Interviewer: What is the target?

Designer: It is a Uma2 family endonuclease from Cyanophyceae, possibly just one domain of the protein. The binder is a 63-residue minibinder. All structures and effects on binding here are presumably sensible estimates from structure prediction, and none is a measurement.

Interviewer: These are the sequences.

Target: MVVEVVSTNWDDDYYTKQGKYEGIGIPEYWVVDYLGLGAKKFTGNPKQPTISIYQLIDGEYQVTQFRSSDRILSATFPELNLTAEQIFQAGGLPT

Starting binder: LPNYSRQDVKDLEEWLSRELTKLNGGRPVIAKLDYPEDISEKEFQRAAFFFASFLEIMIKNLQ

The predicted pose of the binder on its target:
Amino acid sequence: MVVEVVSTNWDDDYYTKQGKYEGIGIPEYWVVDYLGLGAKKFTGNPKQPTISIYQLIDGEYQVTQFRSSDRILSATFPELNLTAEQIFQAGGLPT
Amino acid sequence: LPNYSRQDVKDLEEWLSRELTKLNGGRPVIAKLDYPEDISEKEFQRAAFFFASFLEIMIKNLQ
Repeated sequence: MVVEVVSTNWDDDYYTKQGKYEGIGIPEYWVVDYLGLGAKKFTGNPKQPTISIYQLIDGEYQVTQFRSSDRILSATFPELNLTAEQIFQAGGLPT
Repeated sequence: LPNYSRQDVKDLEEWLSRELTKLNGGRPVIAKLDYPEDISEKEFQRAAFFFASFLEIMIKNLQ
């Protein structure tokens, strides 16, 4: 599993690293876009802080995006009991 | 006041990766803060603070 917190260089994480990690078979990959800087297809419309979780299913990444009160769903940590907003609030972001 | 160094972030990445790996039954978990080399000091401090706080709450939730 790889968890990356991204800043102003978010395109590398959503495109280049996603393809790399899929290709080498990383089972789960997180892009934590706490500033909502990614394009709207990654961070929503309107843009907001987003956690994207890529799950490797039959050799391909399937993405689920978590925002606001969404509970994080992780195959690696199925017992995790945090919402996206709880994570962002812990990091000092308003909700 | 923010006072994280770049070495502090490297130490955090290593420590947090180790703790999460233990919680994953020894299967590797790699935690990274991804930032450009020319990041401003203010943006670096915000990113480092979020990274540390996010992963600490995650570890605490999994214990």

Where is the site?

Designer: The binder's strand pairs with the target's N-terminal strand, from Met1 onward. Its second helix covers a mostly hydrophobic surface that includes the target's Val3, Val5, Trp30, Val32, Leu82 and Ile87, and its first helix reaches the target's Phe77. Each variant is built on and compared with the working design, the best so far.

Interviewer: What does F50W do?

Designer: Its predicted effect is negative. The binder's Phe50, in the second helix, nestles among the target's Val5, Val32, Tyr34, Ile87, Phe88, Gly91 and Leu93. Tryptophan adds a hydrogen bond to the Phe88 backbone but loses Leu93, while the binder's nearby Phe54 loses the target's Trp30 and Val32. The larger ring probably disturbs the packing around it.

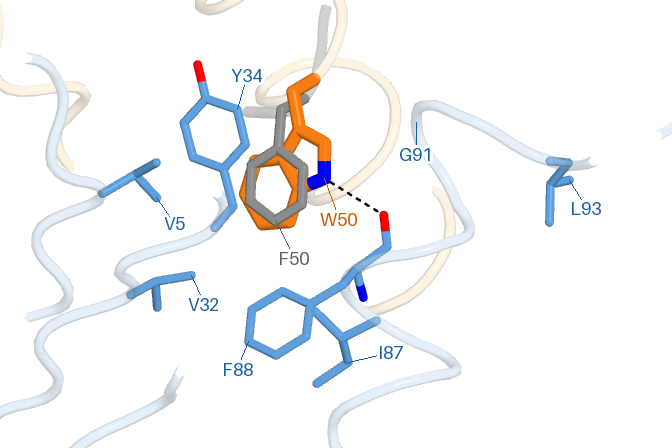
F50W is shown with the old side chain in gray, the new one in orange, and the target's Val5, Val32, Tyr34, Ile87, Phe88, Gly91 and Leu93 in blue. The close-ups each come from a single predicted structure, whose polar contacts are dashed; the description keeps to bonds found in a majority of the models.

Interviewer: And Y35S+F50V?

Designer: The predicted effect is strongly negative. Of the target residues around the binder's Phe50, valine reaches only Tyr34 and Gly91. The binder's loop residue Tyr35 only grazes the target's Ser7 and Asn9, and serine grazes Ser7 alone. An underfilled hydrophobic pocket is a plausible cause, though the two mutations aren't separated.

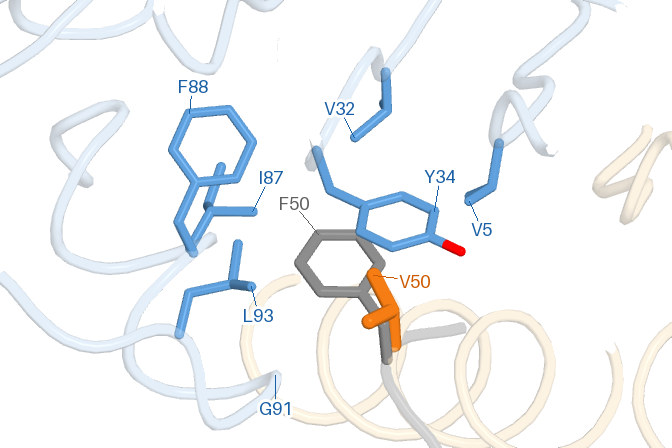
F50V is shown with the target's Val5, Val32, Tyr34, Ile87, Phe88, Gly91 and Leu93.

Interviewer: How about L33Y+P36K?

Designer: That pair has a negative predicted effect. Leu33, on the binder's strand, rests against the target's Val5, which tyrosine hardly reaches. Lysine in the following loop keeps proline's contact with the target's Asn9. Between them, the binder's Asp34 loses its backbone pairing with the target's Val5 and Ser7. Either the bulky ring or the loss of a rigid proline could loosen this end of the strand.

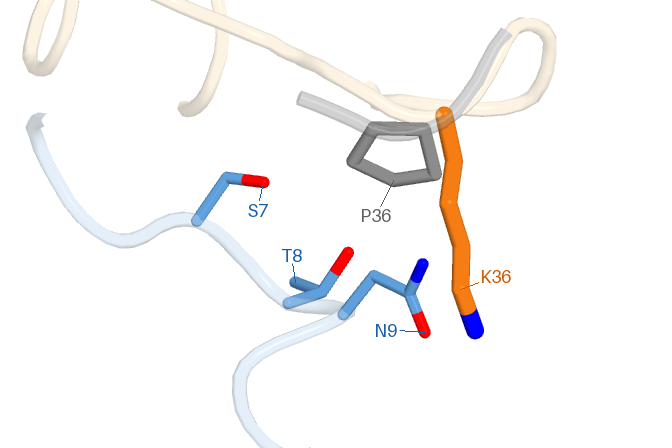
P36K is shown beside the target's Ser7, Thr8 and Asn9.

Interviewer: What happens with W15R?

Designer: The predicted effect is neutral. Position 15 is in the binder's first helix, and neither tryptophan nor arginine holds a lasting contact with the target, which may explain why so different a side chain is tolerated. The binder's Leu20 settles against the target's Phe77, without evident benefit.

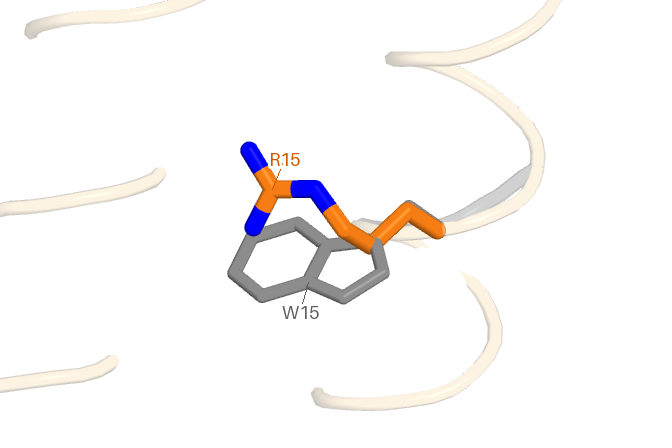
W15R is shown, with no target residue near enough to draw.

Interviewer: What about L20M?

Designer: It comes out neutral in the prediction. In the binder's first helix, methionine lies against the target's Phe77, where leucine only brushes it. The binder's Ser53 also gains a hydrogen bond to the backbone of the target's Ala90. Extra contacts don't necessarily make a better design, and the starting sequence remains the working design.

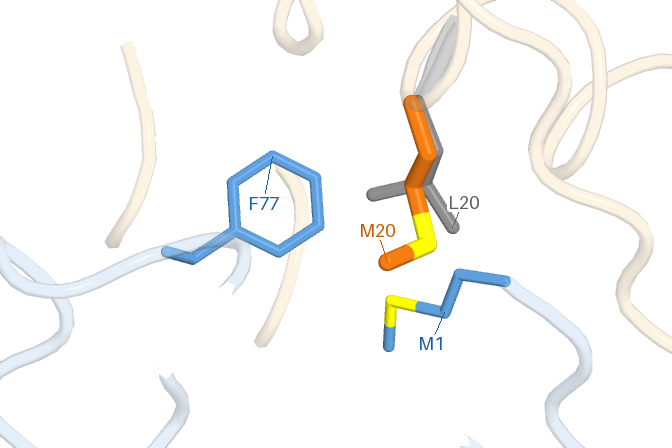
L20M is shown with the target's Met1 and Phe77.

Interviewer: How does L23M+F51V fare?

Designer: Together they have a negative predicted effect. The binder's position 23, in the first helix, skims the target's Phe77 either way. Position 51, in the second, still meets the target's Val5 as valine. Despite some new contacts elsewhere, the binder's Asp34 loses its backbone pairing with Val5 and Ser7. Perhaps the phenylalanine ring supports the strand, but neither mutation is tested alone.

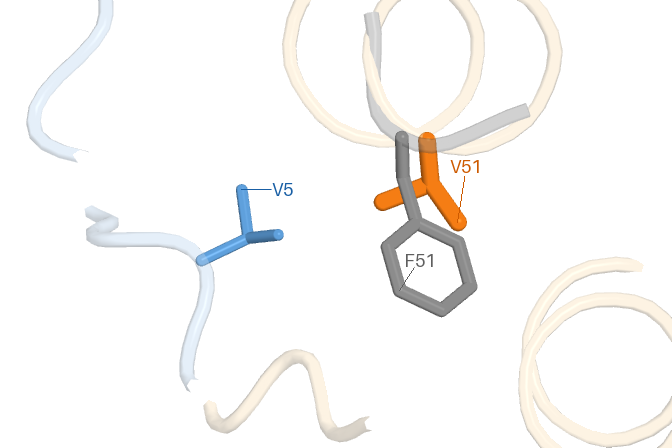
F51V is shown next to the target's Val5.

Interviewer: What comes of W15R+A31V?

Designer: The predicted effect is positive, and this becomes the working design. On the binder's strand, Ala31 scarcely reaches the target's Val3, whereas valine sits against it. Arg15 remains away from the target, and the binder's Leu20 meets Phe77 as it does with W15R alone. Since that variant is neutral, A31V is the likely contributor. Valine suits a strand and adds hydrophobic surface beside the backbone pairing.

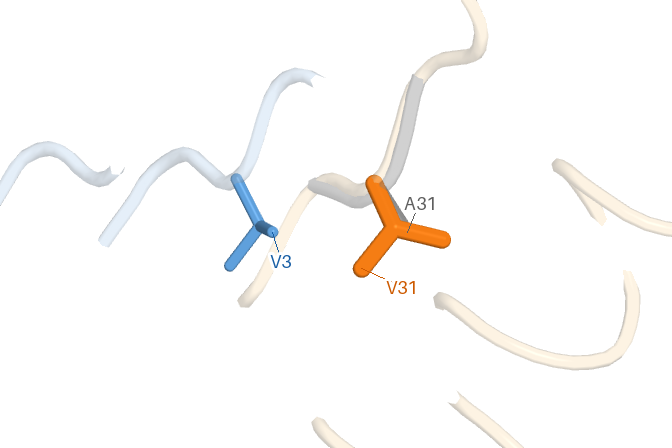
A31V is shown beside the target's Val3.

Interviewer: And L33K+D34E?

Designer: Here the prediction is strongly negative. Lysine still contacts the target's Val5 and hydrogen-bonds to its backbone. Glutamate keeps the salt bridge that the binder's Asp34 makes with the target's Lys17, and stays near the like-charged Glu4 and Asp12. But position 34 loses its backbone bonds with Val5 and Ser7, and the binder's Lys32 loses its bond with Val5. The strand pairing seems to fray even though the salt bridge survives, and either mutation could be responsible.

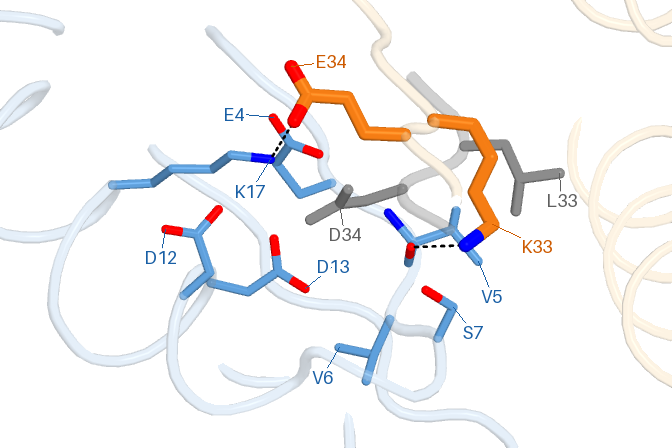
L33K+D34E is shown with the target's Glu4, Val5, Val6, Ser7, Asp12, Asp13 and Lys17.

Interviewer: What does S53D do?

Designer: It has a large negative predicted effect. Ser53, in the binder's second helix, lightly touches the target's Ala90 and Gly91. Aspartate presses against both, and the binder's Phe49 loses its contact with Gly91. Those target residues end a helix, where backbone carbonyls tend to be exposed, so a negative charge is probably unwelcome.

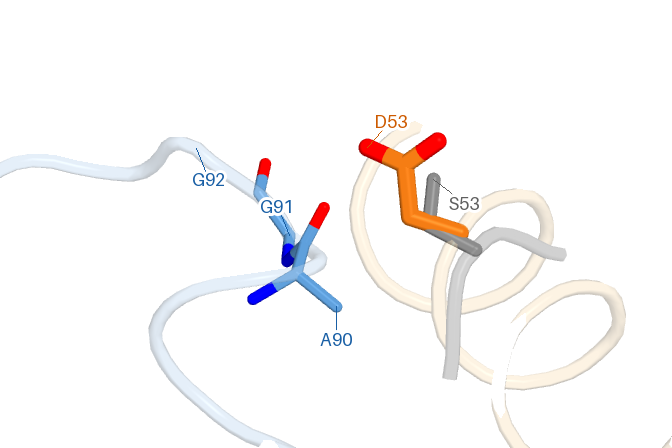
S53D is shown with the target's Ala90, Gly91 and Gly92.

Interviewer: What about L33F?

Designer: Strongly negative is the predicted effect. Phenylalanine makes only glancing contact with the target's Val5, and the binder's Asp34 loses its backbone pairing with Val5 and Ser7. This echoes the tyrosine variant, now with a single mutation. Hydrophobicity alone is apparently insufficient, and leucine's shape seems to fit where a ring doesn't.

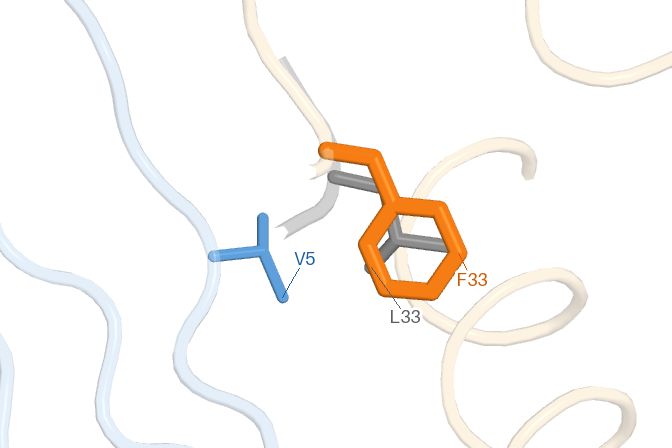
L33F is shown next to the target's Val5.

Interviewer: How does L20I+N61S turn out?

Designer: The prediction for that variant is negative. Isoleucine preserves leucine's contact with the target's Phe77. Asn61, late in the binder's second helix, lies along the target's Leu80, Asn81 and Leu82 and hydrogen-bonds to the Asn81 backbone. Serine retains only Leu82, and the binder's Leu62 loses the target's Glu79. Serine may be too short to hold this loop, although L20I could also contribute.

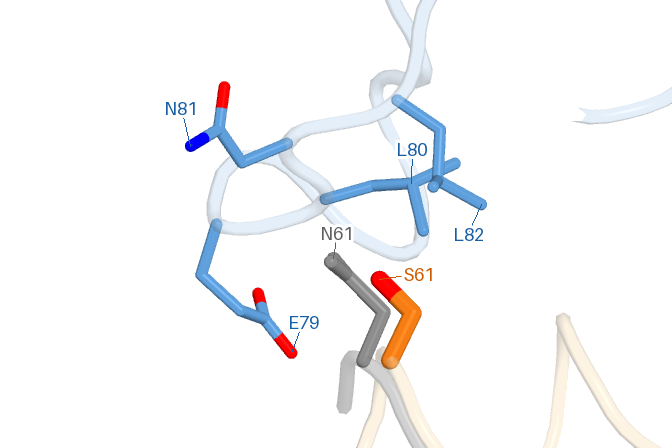
N61S is shown with the target's Glu79, Leu80, Asn81 and Leu82.

Interviewer: And I57L?

Designer: Its predicted effect is positive, so it joins the working design. Both side chains, in the binder's second helix, contact the target's Leu82 and Ala90, so the contacts don't explain the gain. Leucine generally favors helices more than isoleucine does, and it may fit this surface more comfortably.

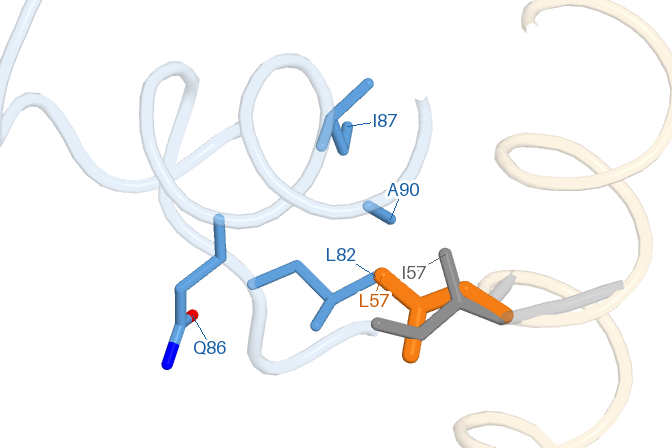
I57L is shown with the target's Leu82, Gln86, Ile87 and Ala90.

Interviewer: What happens with L1G?

Designer: The prediction is positive, and the working design takes on Gly1. Neither residue at the binder's N-terminus stays in contact with the target, so the interface offers no explanation.

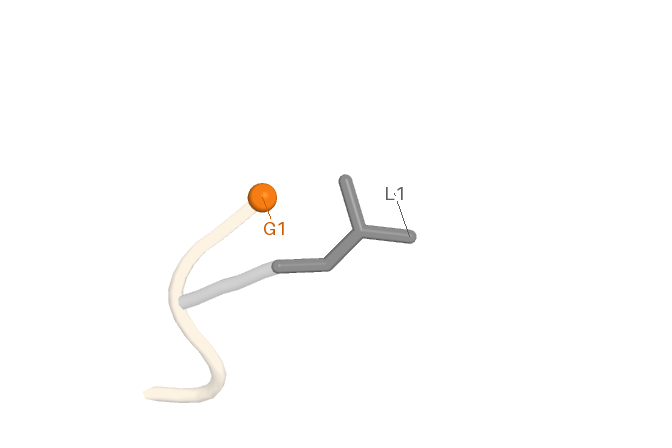
L1G is shown, with no target residue within drawing range.

Interviewer: How about N24F?

Designer: That mutation has a strongly negative predicted effect. Asn24, in the binder's first helix, lies against the target's Phe77. Phenylalanine keeps that contact and adds Thr76, so no lost contact accounts for the result. The ring may be too bulky here, or may disturb the binder's own fold.

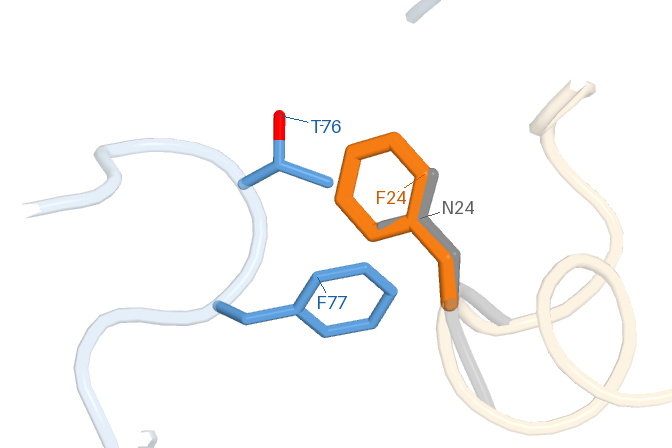
N24F is shown with the target's Thr76 and Phe77.

Interviewer: What does K32A change?

Designer: Very little, as the predicted effect is neutral. Alanine gives up the contact between the binder's Lys32 and the target's Glu4 but keeps the backbone hydrogen bonds with Val3 and Val5. This strand position seems to work mainly through its backbone. The working design keeps lysine.

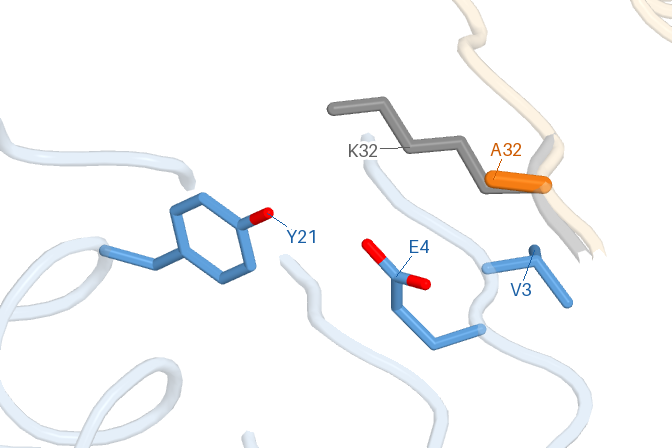
K32A is shown with the target's Val3, Glu4 and Tyr21.

Interviewer: And I30L?

Designer: The predicted effect is negligible, and the binder's Ile30 stays. Either residue pairs with the target's Met1 and Val3 through backbone hydrogen bonds, which don't directly involve the side chain.

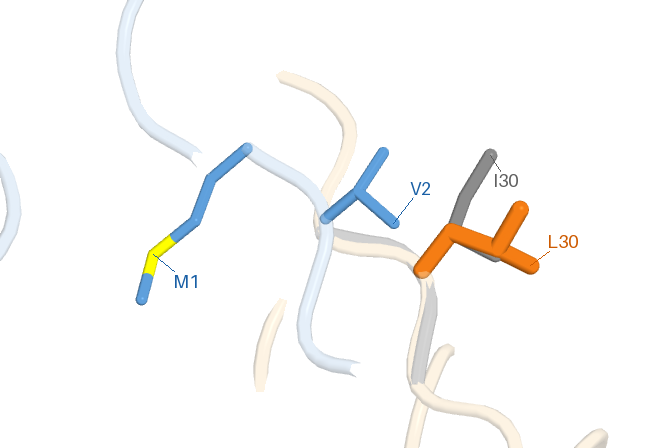
I30L is shown with the target's Met1 and Val2.

Interviewer: Which design is best overall?

Designer: The one carrying L1G+W15R+A31V+I57L. It is predicted to be far better than the start, with a confidently modelled interface.

Final binder: GPNYSRQDVKDLEERLSRELTKLNGGRPVIVKLDYPEDISEKEFQRAAFFFASFLELMIKNLQ

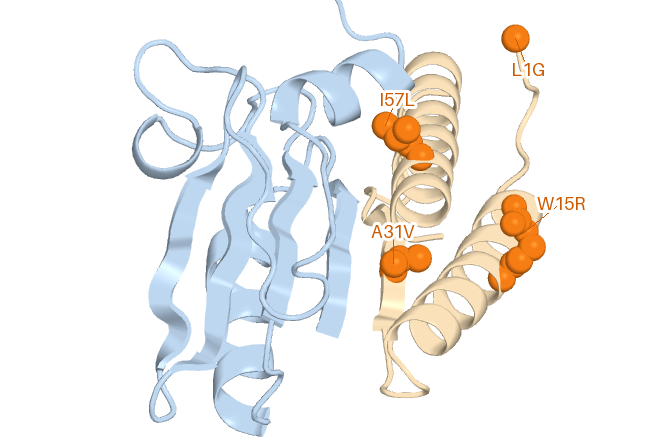
The final complex is shown with the target in pale blue, the binder in pale orange, and side chains that differ from the start as orange spheres.

Interviewer: What does this target want from a binder?

Designer: The predictions favor a strand paired with the target from Met1 to Ser7, with the binder's Val31 against the target's Val3, Leu33 against Val5, and Asp34 retained at the strand's end. The binder's positions 30 and 32 tolerate the side-chain changes tried.

In the binder's second helix, they favor phenylalanine at 50, leucine at 57 and a small, uncharged residue at 53. Asn61 and Phe51 look worth keeping, though each is changed only in a pair. The binder's Phe54, Met58 and Leu62 also cover the site but go untested.

The predictions disfavor aromatic rings at binder positions 24 and 33, tryptophan or probably a much smaller residue at 50, aspartate at 53, and changes that loosen the strand pairing.